Engineer: The target is the circadian clock protein KaiB from Betaproteobacteria: MGEHGKFKYRFLLYVTGRTPRSLRACANLRHICEQYLGGEGIAYELSLIDILEHPELAETAHILATPAMIRTAPPPVCRIIGDLSDAAKVLAALGILDSDLPSGPSHKENMP

The starting binder is a nanobody: EVQLVESGGGLVQAGGSLRLSCVASGITIAGGILAWYRQPPGNERDWVATIDPFGTVYADSVKGRFTVSRDNAKNTLYLQMNSLEPEDTATYYCWDYWYDIWGQGTLVTVSS

Co-folded model of the target and the binder:
Amino acid sequence: MGEHGKFKYRFLLYVTGRTPRSLRACANLRHICEQYLGGEGIAYELSLIDILEHPELAETAHILATPAMIRTAPPPVCRIIGDLSDAAKVLAALGILDSDLPSGPSHKENMP
Amino acid sequence: EVQLVESGGGLVQAGGSLRLSCVASGITIAGGILAWYRQPPGNERDWVATIDPFGTVYADSVKGRFTVSRDNAKNTLYLQMNSLEPEDTATYYCWDYWYDIWGQGTLVTVSS
């Protein structure tokens, strides 16, 4: 029973304001994390980031379409743009269902 | 011009401490997603830690010994390395996710 870190997965969900799309993205990500990580006893941490409430993120706002999920741990860092309504795509990006992952491409250049 | 420059590497005895710096120019590290990687001699580059706006995640091999922090006023990312072991010998690099840029690296040698 090794003393693993505080969490195995870390997600950031960037939104711009409280729009229906932002609310859907948040609900979708929470549901996925609860069902596929929490339900399996896998530790995770999720931070919701409204760019409008964080002036220090102004430069990020120039280069990031929202809503966007970025998994910052484990590596590699990956990004999904949109409201996360395609659960299969999100699960593949999260590496939760290993049998669903393409075995070849893990390039960070798949970013928008 | 966007640039990351690491410094602070050197020779240190096992059990010792060292603090690395990564000075950013042309970009602002506040609110950024940045990471430390290391490349042991003759080996592939290994992930060490990632810092994002709301948290930090560490590789298991360094957890509890290394700490990442940033000083937004100096636009500098730090890696505090304590309880150093010979296995920590490597060239250490900082990396910025948004611009996908690396520094030139700084060599840390830990002797018995």

How does it sit?

Analyst: None of these binders has been made or tested, so structures and outcomes alike are predictions. Numbering is sequential along each chain, not by an antibody scheme.

In CDR1, I33 rests on KaiB's L12, I70 and T72. In CDR2, D52 hydrogen-bonds to target T72 and forms a salt bridge with target R10, while F54 lies against target S47, I49 and H54. In CDR3, W95 and Y97 meet target V77, and W98 covers target T60, I63, L64 and I70.

Engineer: Suppose G55W/Y97F/W98F were present. Would this be a poorer binder?

Analyst: No, it is predicted to be a better one, and becomes the baseline. G55 only grazes KaiB's R10, whereas tryptophan reaches its H4, F7, R10 and E45. F97 trades a hydrogen bond to target R79 for packing, and F98 exchanges target I63 for Y14. The pose shifts, and no single swap can take the credit.

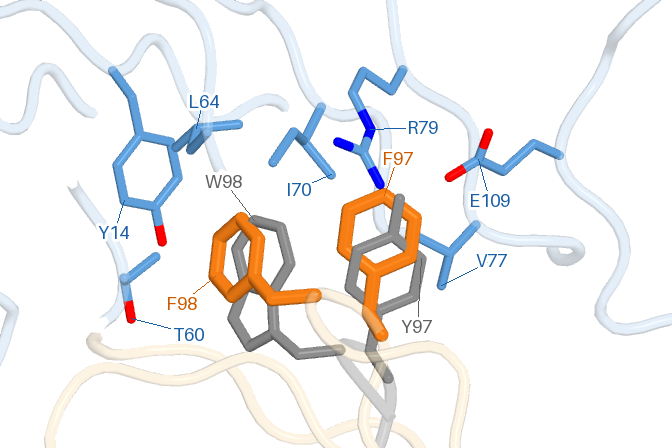
W98F and Y97F, with old side chains in gray, new ones in orange, and target residues including Y14, I70 and R79 in blue. These views use one predicted model apiece and draw its polar contacts as dashes; the description keeps to bonds found in a majority of the models.

Engineer: Relative to the baseline, is A30Y/W95M tighter or looser?

Analyst: Far looser, by prediction. Y30 touches KaiB's E56 just as alanine does, but M95 loses tryptophan's hold on target V77. Losing that broad ring is the likelier cause, though the swaps come together.

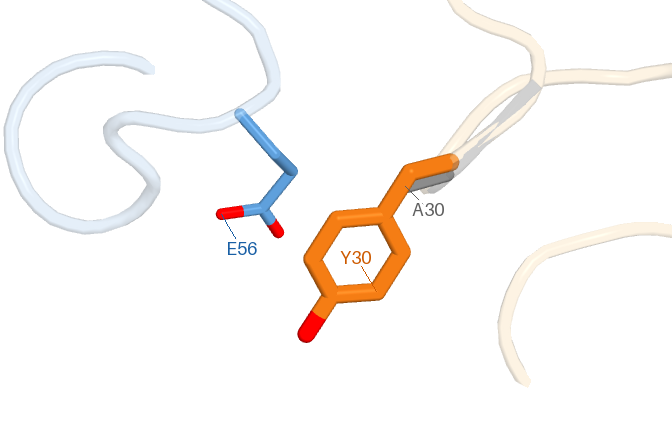
A30Y beside target E56.

Engineer: Does A30R/F54V do anything to binding?

Analyst: Yes, it strengthens predicted binding, and both swaps carry forward. R30 still lies against KaiB's E56, now with a complementary charge. The smaller V54 leaves target I49 for L12, keeping S47. As the pose adjusts, D52 packs against target T72 and loses its salt bridge, which suggests that bridge is dispensable.

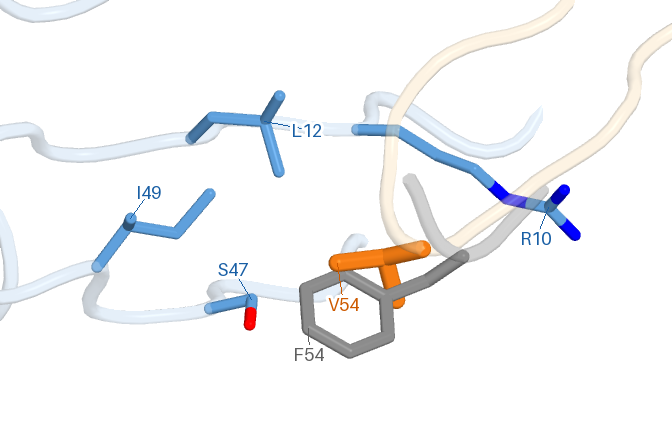
F54V among target R10, L12, S47 and I49.

Engineer: Would V54F/W55S make it a poorer binder?

Analyst: Yes, a poorer one in the model. F54 moves off KaiB's L12 and S47 toward I49 and H54. Where W55 spans target R10, F11, L12, E45 and S47, serine keeps only R10. Thinner coverage of these strands may be the cost, despite D52's restored salt bridge.

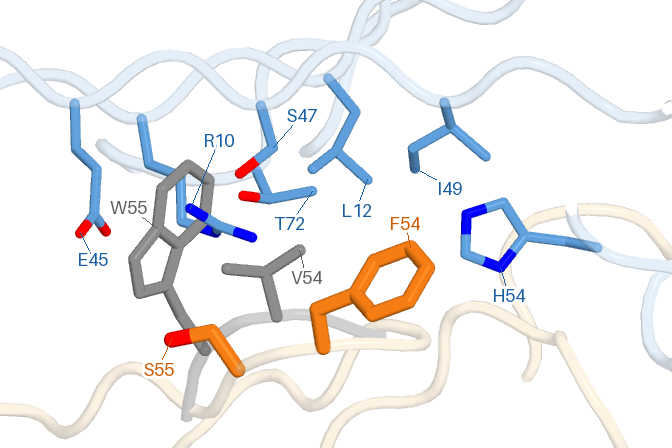
W55S and V54F with target R10, L12, E45, I49 and H54.

Engineer: Is the I33V/D52F candidate tighter or looser than the baseline?

Analyst: It is predicted to be far looser, with no reliable placement on KaiB. In the baseline, both residues meet target T72. Shortening I33 while replacing a hydrogen-bonding aspartate with a bulky ring plausibly spoils that fit.

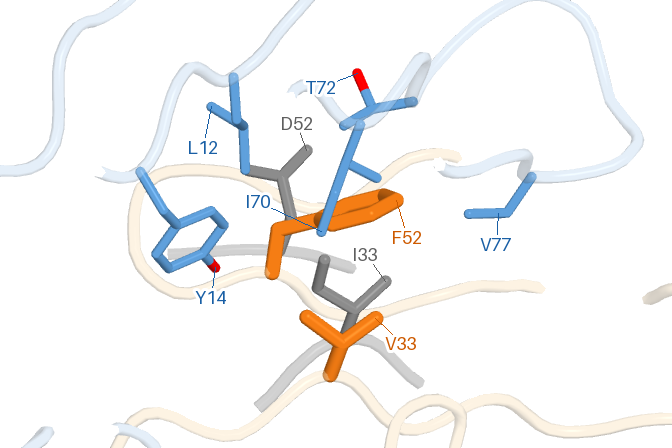
D52F and I33V with target L12, I70, T72 and V77.

Engineer: Does F97Y/F98D affect binding at all?

Analyst: Yes, it greatly weakens computed binding. D98 forms a salt bridge with KaiB's R79 but abandons its T60, I63, L64 and I70. Y97 hydrogen-bonds to the backbone of target R79 while losing target I70 and C78. The new polar bonds apparently cannot repay the lost hydrophobic packing.

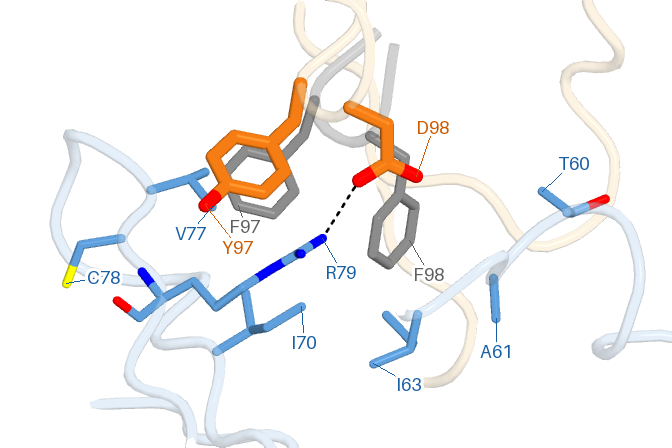
F98D and F97Y with target T60, I63, I70, V77 and R79.

Engineer: Suppose it carried R30S/W55G. Would it bind more poorly?

Analyst: No, it is expected to bind about as well, so the baseline stays. S30 only brushes KaiB's E56, and glycine gives up tryptophan's broad footprint. In the shifted pose, D52 and V54 engage target R10, which may compensate. Extensive contact need not make a residue essential.

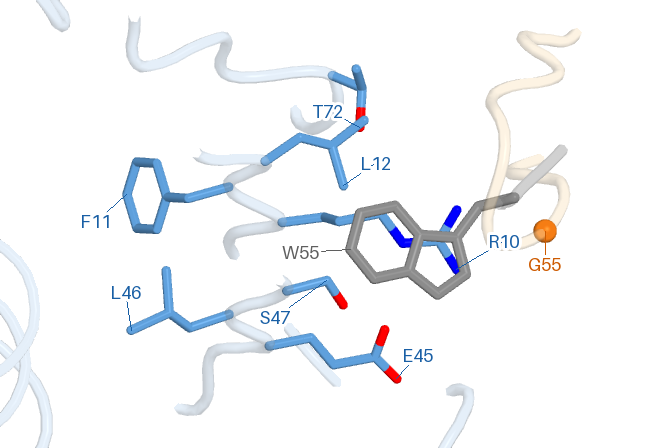
W55G with target R10, F11, L12, E45 and S47.

Engineer: Against the baseline, is I29V/R30K/W55G tighter or looser?

Analyst: Neither; predicted affinity roughly matches, and the swaps are not kept. Position 29 has no lasting contact either way, and K30 keeps arginine's contact with KaiB's E56. Removing W55 again restores D52's salt bridge to target R10, perhaps offsetting the lost packing.

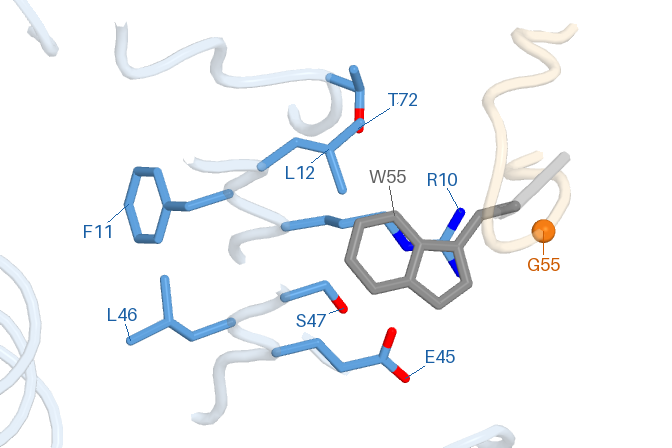
W55G facing target R10, L12, E45 and L46.

Engineer: Does Y99Q/D100R do anything to binding?

Analyst: Not really; it is modelled as neutral, leaving the baseline unchanged. Q99 nearly loses KaiB's I63, and position 100 goes from grazing target N110 to placing a positive charge near target R79. Both look unfavorable, and although W55 gains a hydrogen bond to target E45, the contacts don't clearly explain the tolerance.

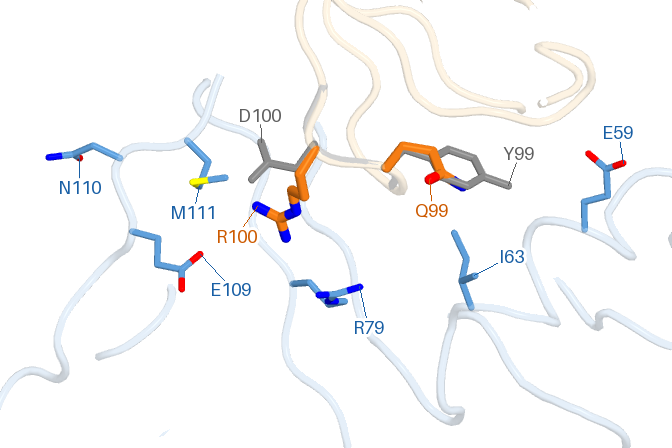
D100R and Y99Q with target I63, R79 and N110.

Engineer: With V54L/Y99L, would it be a poorer binder?

Analyst: Yes, far poorer by prediction. L54 loses valine's packing on KaiB's L12 and only skims its R10 and S47, while L99 moves from target I63 to H62. W55 also comes off target F11 and L12. The longer leucine may unseat CDR2, though its effect isn't isolated.

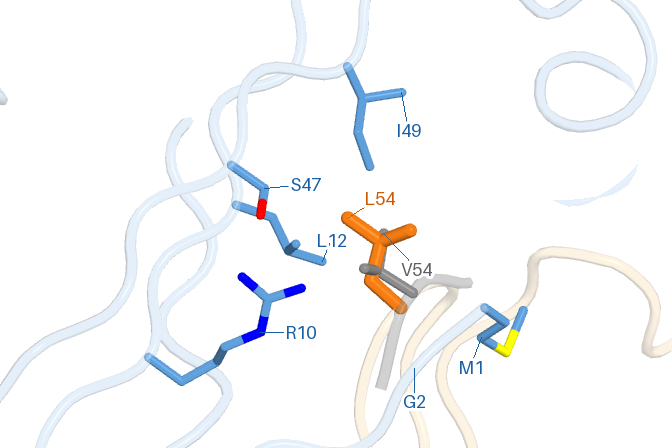
V54L near target R10, L12, S47 and I49.

Engineer: Is D52L/P53W tighter or looser than the baseline?

Analyst: Far looser in the prediction, which settles on no dependable pose. Leucine cannot make D52's hydrogen bond to KaiB's T72, and tryptophan may be too large where P53 meets target I49.

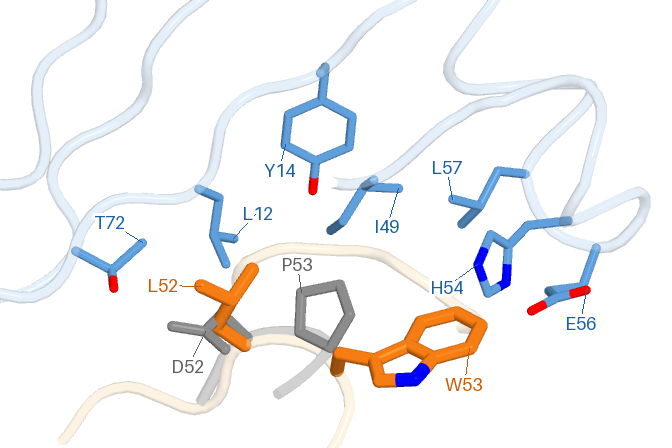
P53W and D52L laid onto the baseline's pose, with target L12, I49 and T72.

Engineer: Does G31F/W55D change binding?

Analyst: Yes, it is predicted to weaken it. F31 settles against KaiB's E56 and L57, where glycine makes little contact, but R30 loses target E56. D55 replaces aromatic packing with a negative charge near target E45. Since glycine is tolerated at 55, repulsion or a disturbed CDR1 seems likelier than the missing ring alone.

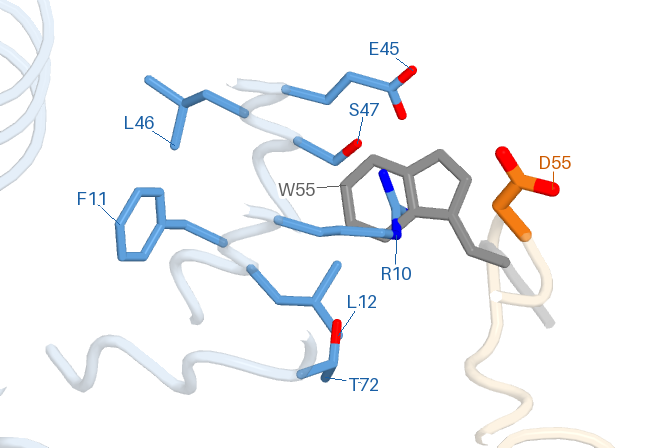
W55D with target R10, L12, E45 and S47.

Engineer: Suppose F97L/F98Q/Y99I were present. Would binding suffer?

Analyst: Yes, predicted binding is far poorer. L97 keeps KaiB's V77 but loses its I70, C78 and R79. Q98 leaves the hydrophobic patch for hydrogen bonds with target E59 and H62, and I99 loses target I63. This surface seems to need aromatic coverage from CDR3.

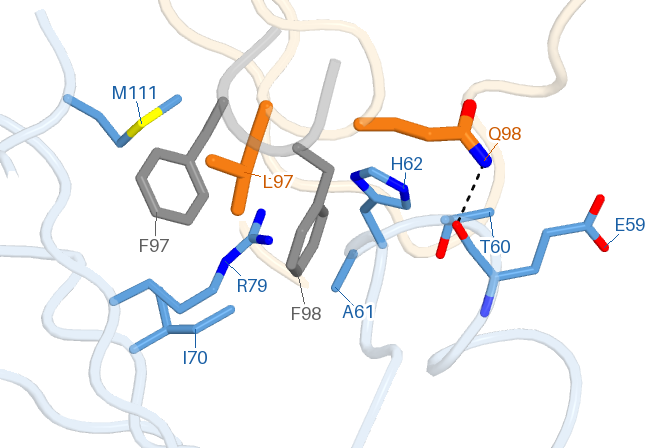
F97L and F98Q with target E59, T60, H62, I70 and R79.

Engineer: Relative to the baseline, is I33L/D100E tighter or looser?

Analyst: Much looser, as modelled. L33 retains KaiB's I70 but loses its T72 and V77, and W95 also slips off target V77. E100 gains a salt bridge to target R79, yet the candidate still falls behind. Isoleucine's branching near the backbone may matter as much as its hydrophobicity.

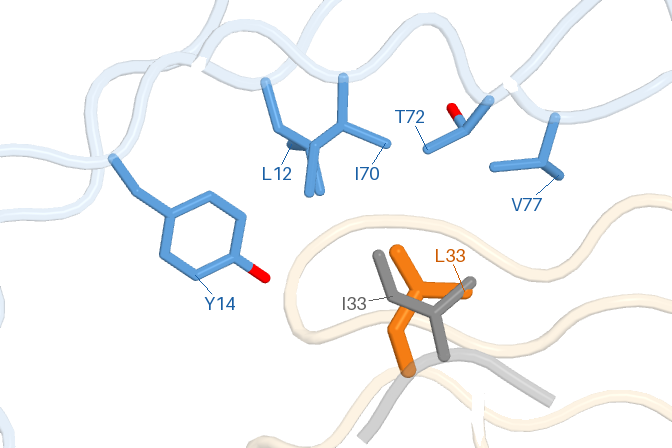
I33L among target L12, I70, T72 and V77.

Engineer: Does D52L/D100Y have any effect?

Analyst: Yes, it sharply weakens expected binding, and no trustworthy pose emerges. D100 hardly reaches KaiB's N110 in the baseline, while D52 sits against target L12 and hydrogen-bonds to target T72. That makes D52L the stronger suspect.

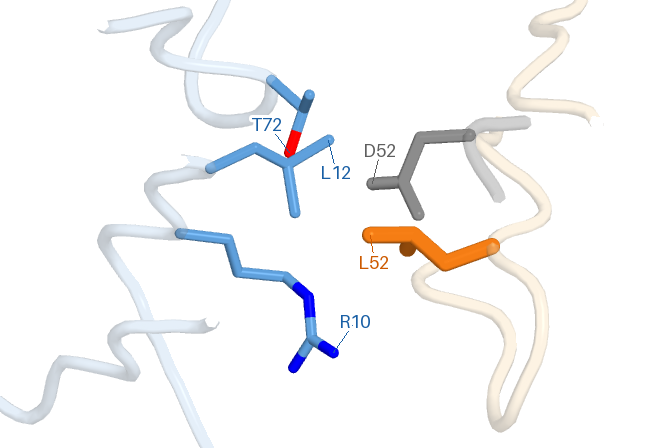
D52L with target R10, L12 and T72.

Engineer: Would D52G/W55K/Y99F give a poorer binder?

Analyst: Yes, a far poorer one by prediction, too uncertainly placed to read new contacts. Glycine removes D52's side-chain bond to KaiB's T72 without adding bulk, hinting that crowding is not the only hazard there. The other swaps could also contribute.

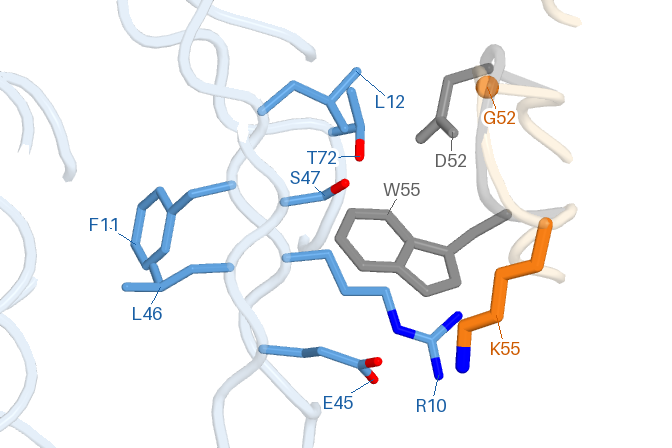
W55K and D52G laid onto the baseline's pose, with target R10, L12, E45 and T72.

Engineer: Is P53I/V57S tighter or looser than the baseline?

Analyst: Tighter, by prediction, and it becomes the baseline. Where proline meets KaiB's I49, isoleucine also reaches its L12, H54, E56 and L57. S57 trades valine's packing on target R10 and A73 for a hydrogen bond to that arginine, and the backbone of binder T56 bonds to it too. Fuller packing and better polar pairing may both help.

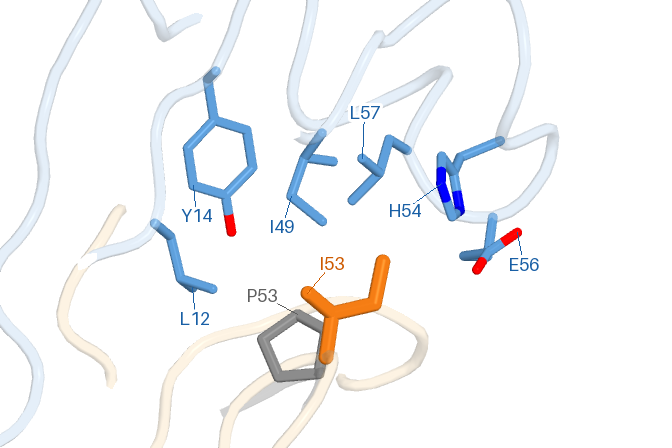
P53I among target L12, I49, H54, E56 and L57.

Engineer: Which design comes out best overall?

Analyst: That candidate, which carries A30R/P53I/F54V/G55W/V57S/Y97F/W98F. It is predicted to bind far better than the start, with a confidently modelled interface.

Its sequence is: EVQLVESGGGLVQAGGSLRLSCVASGITIRGGILAWYRQPPGNERDWVATIDIVWTSYADSVKGRFTVSRDNAKNTLYLQMNSLEPEDTATYYCWDFFYDIWGQGTLVTVSS

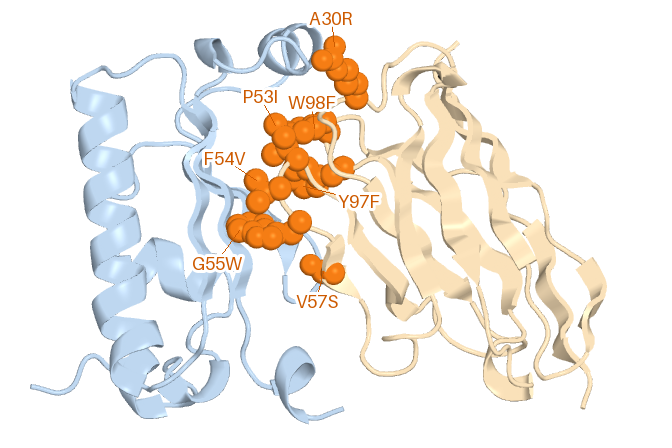
The final complex, with KaiB pale blue, the binder pale orange, and side chains that differ from the start as orange spheres.

Engineer: What does KaiB want from a binder?

Analyst: The predictions favor close hydrophobic packing with a few well-placed hydrogen bonds, though grouped swaps make each assignment an inference. At the center, they favor isoleucine at 33 against target I70, T72 and V77, and aspartate at 52 bonding to target T72. In CDR3, they favor aromatic rings: W95 and F97 around target V77, and F98 over target T60, I63, L64 and I70. In CDR2, they favor branched I53 and compact V54 by target L12, with small, polar S57 at target R10. Positions 30 and 55 are more forgiving.

The predictions disfavor candidates that replace D52, reshape I33, enlarge V54, make 98 polar or put an acid at 55 beside target E45. New salt bridges to target R10 or R79 do not rescue predicted binding when that central packing is lost.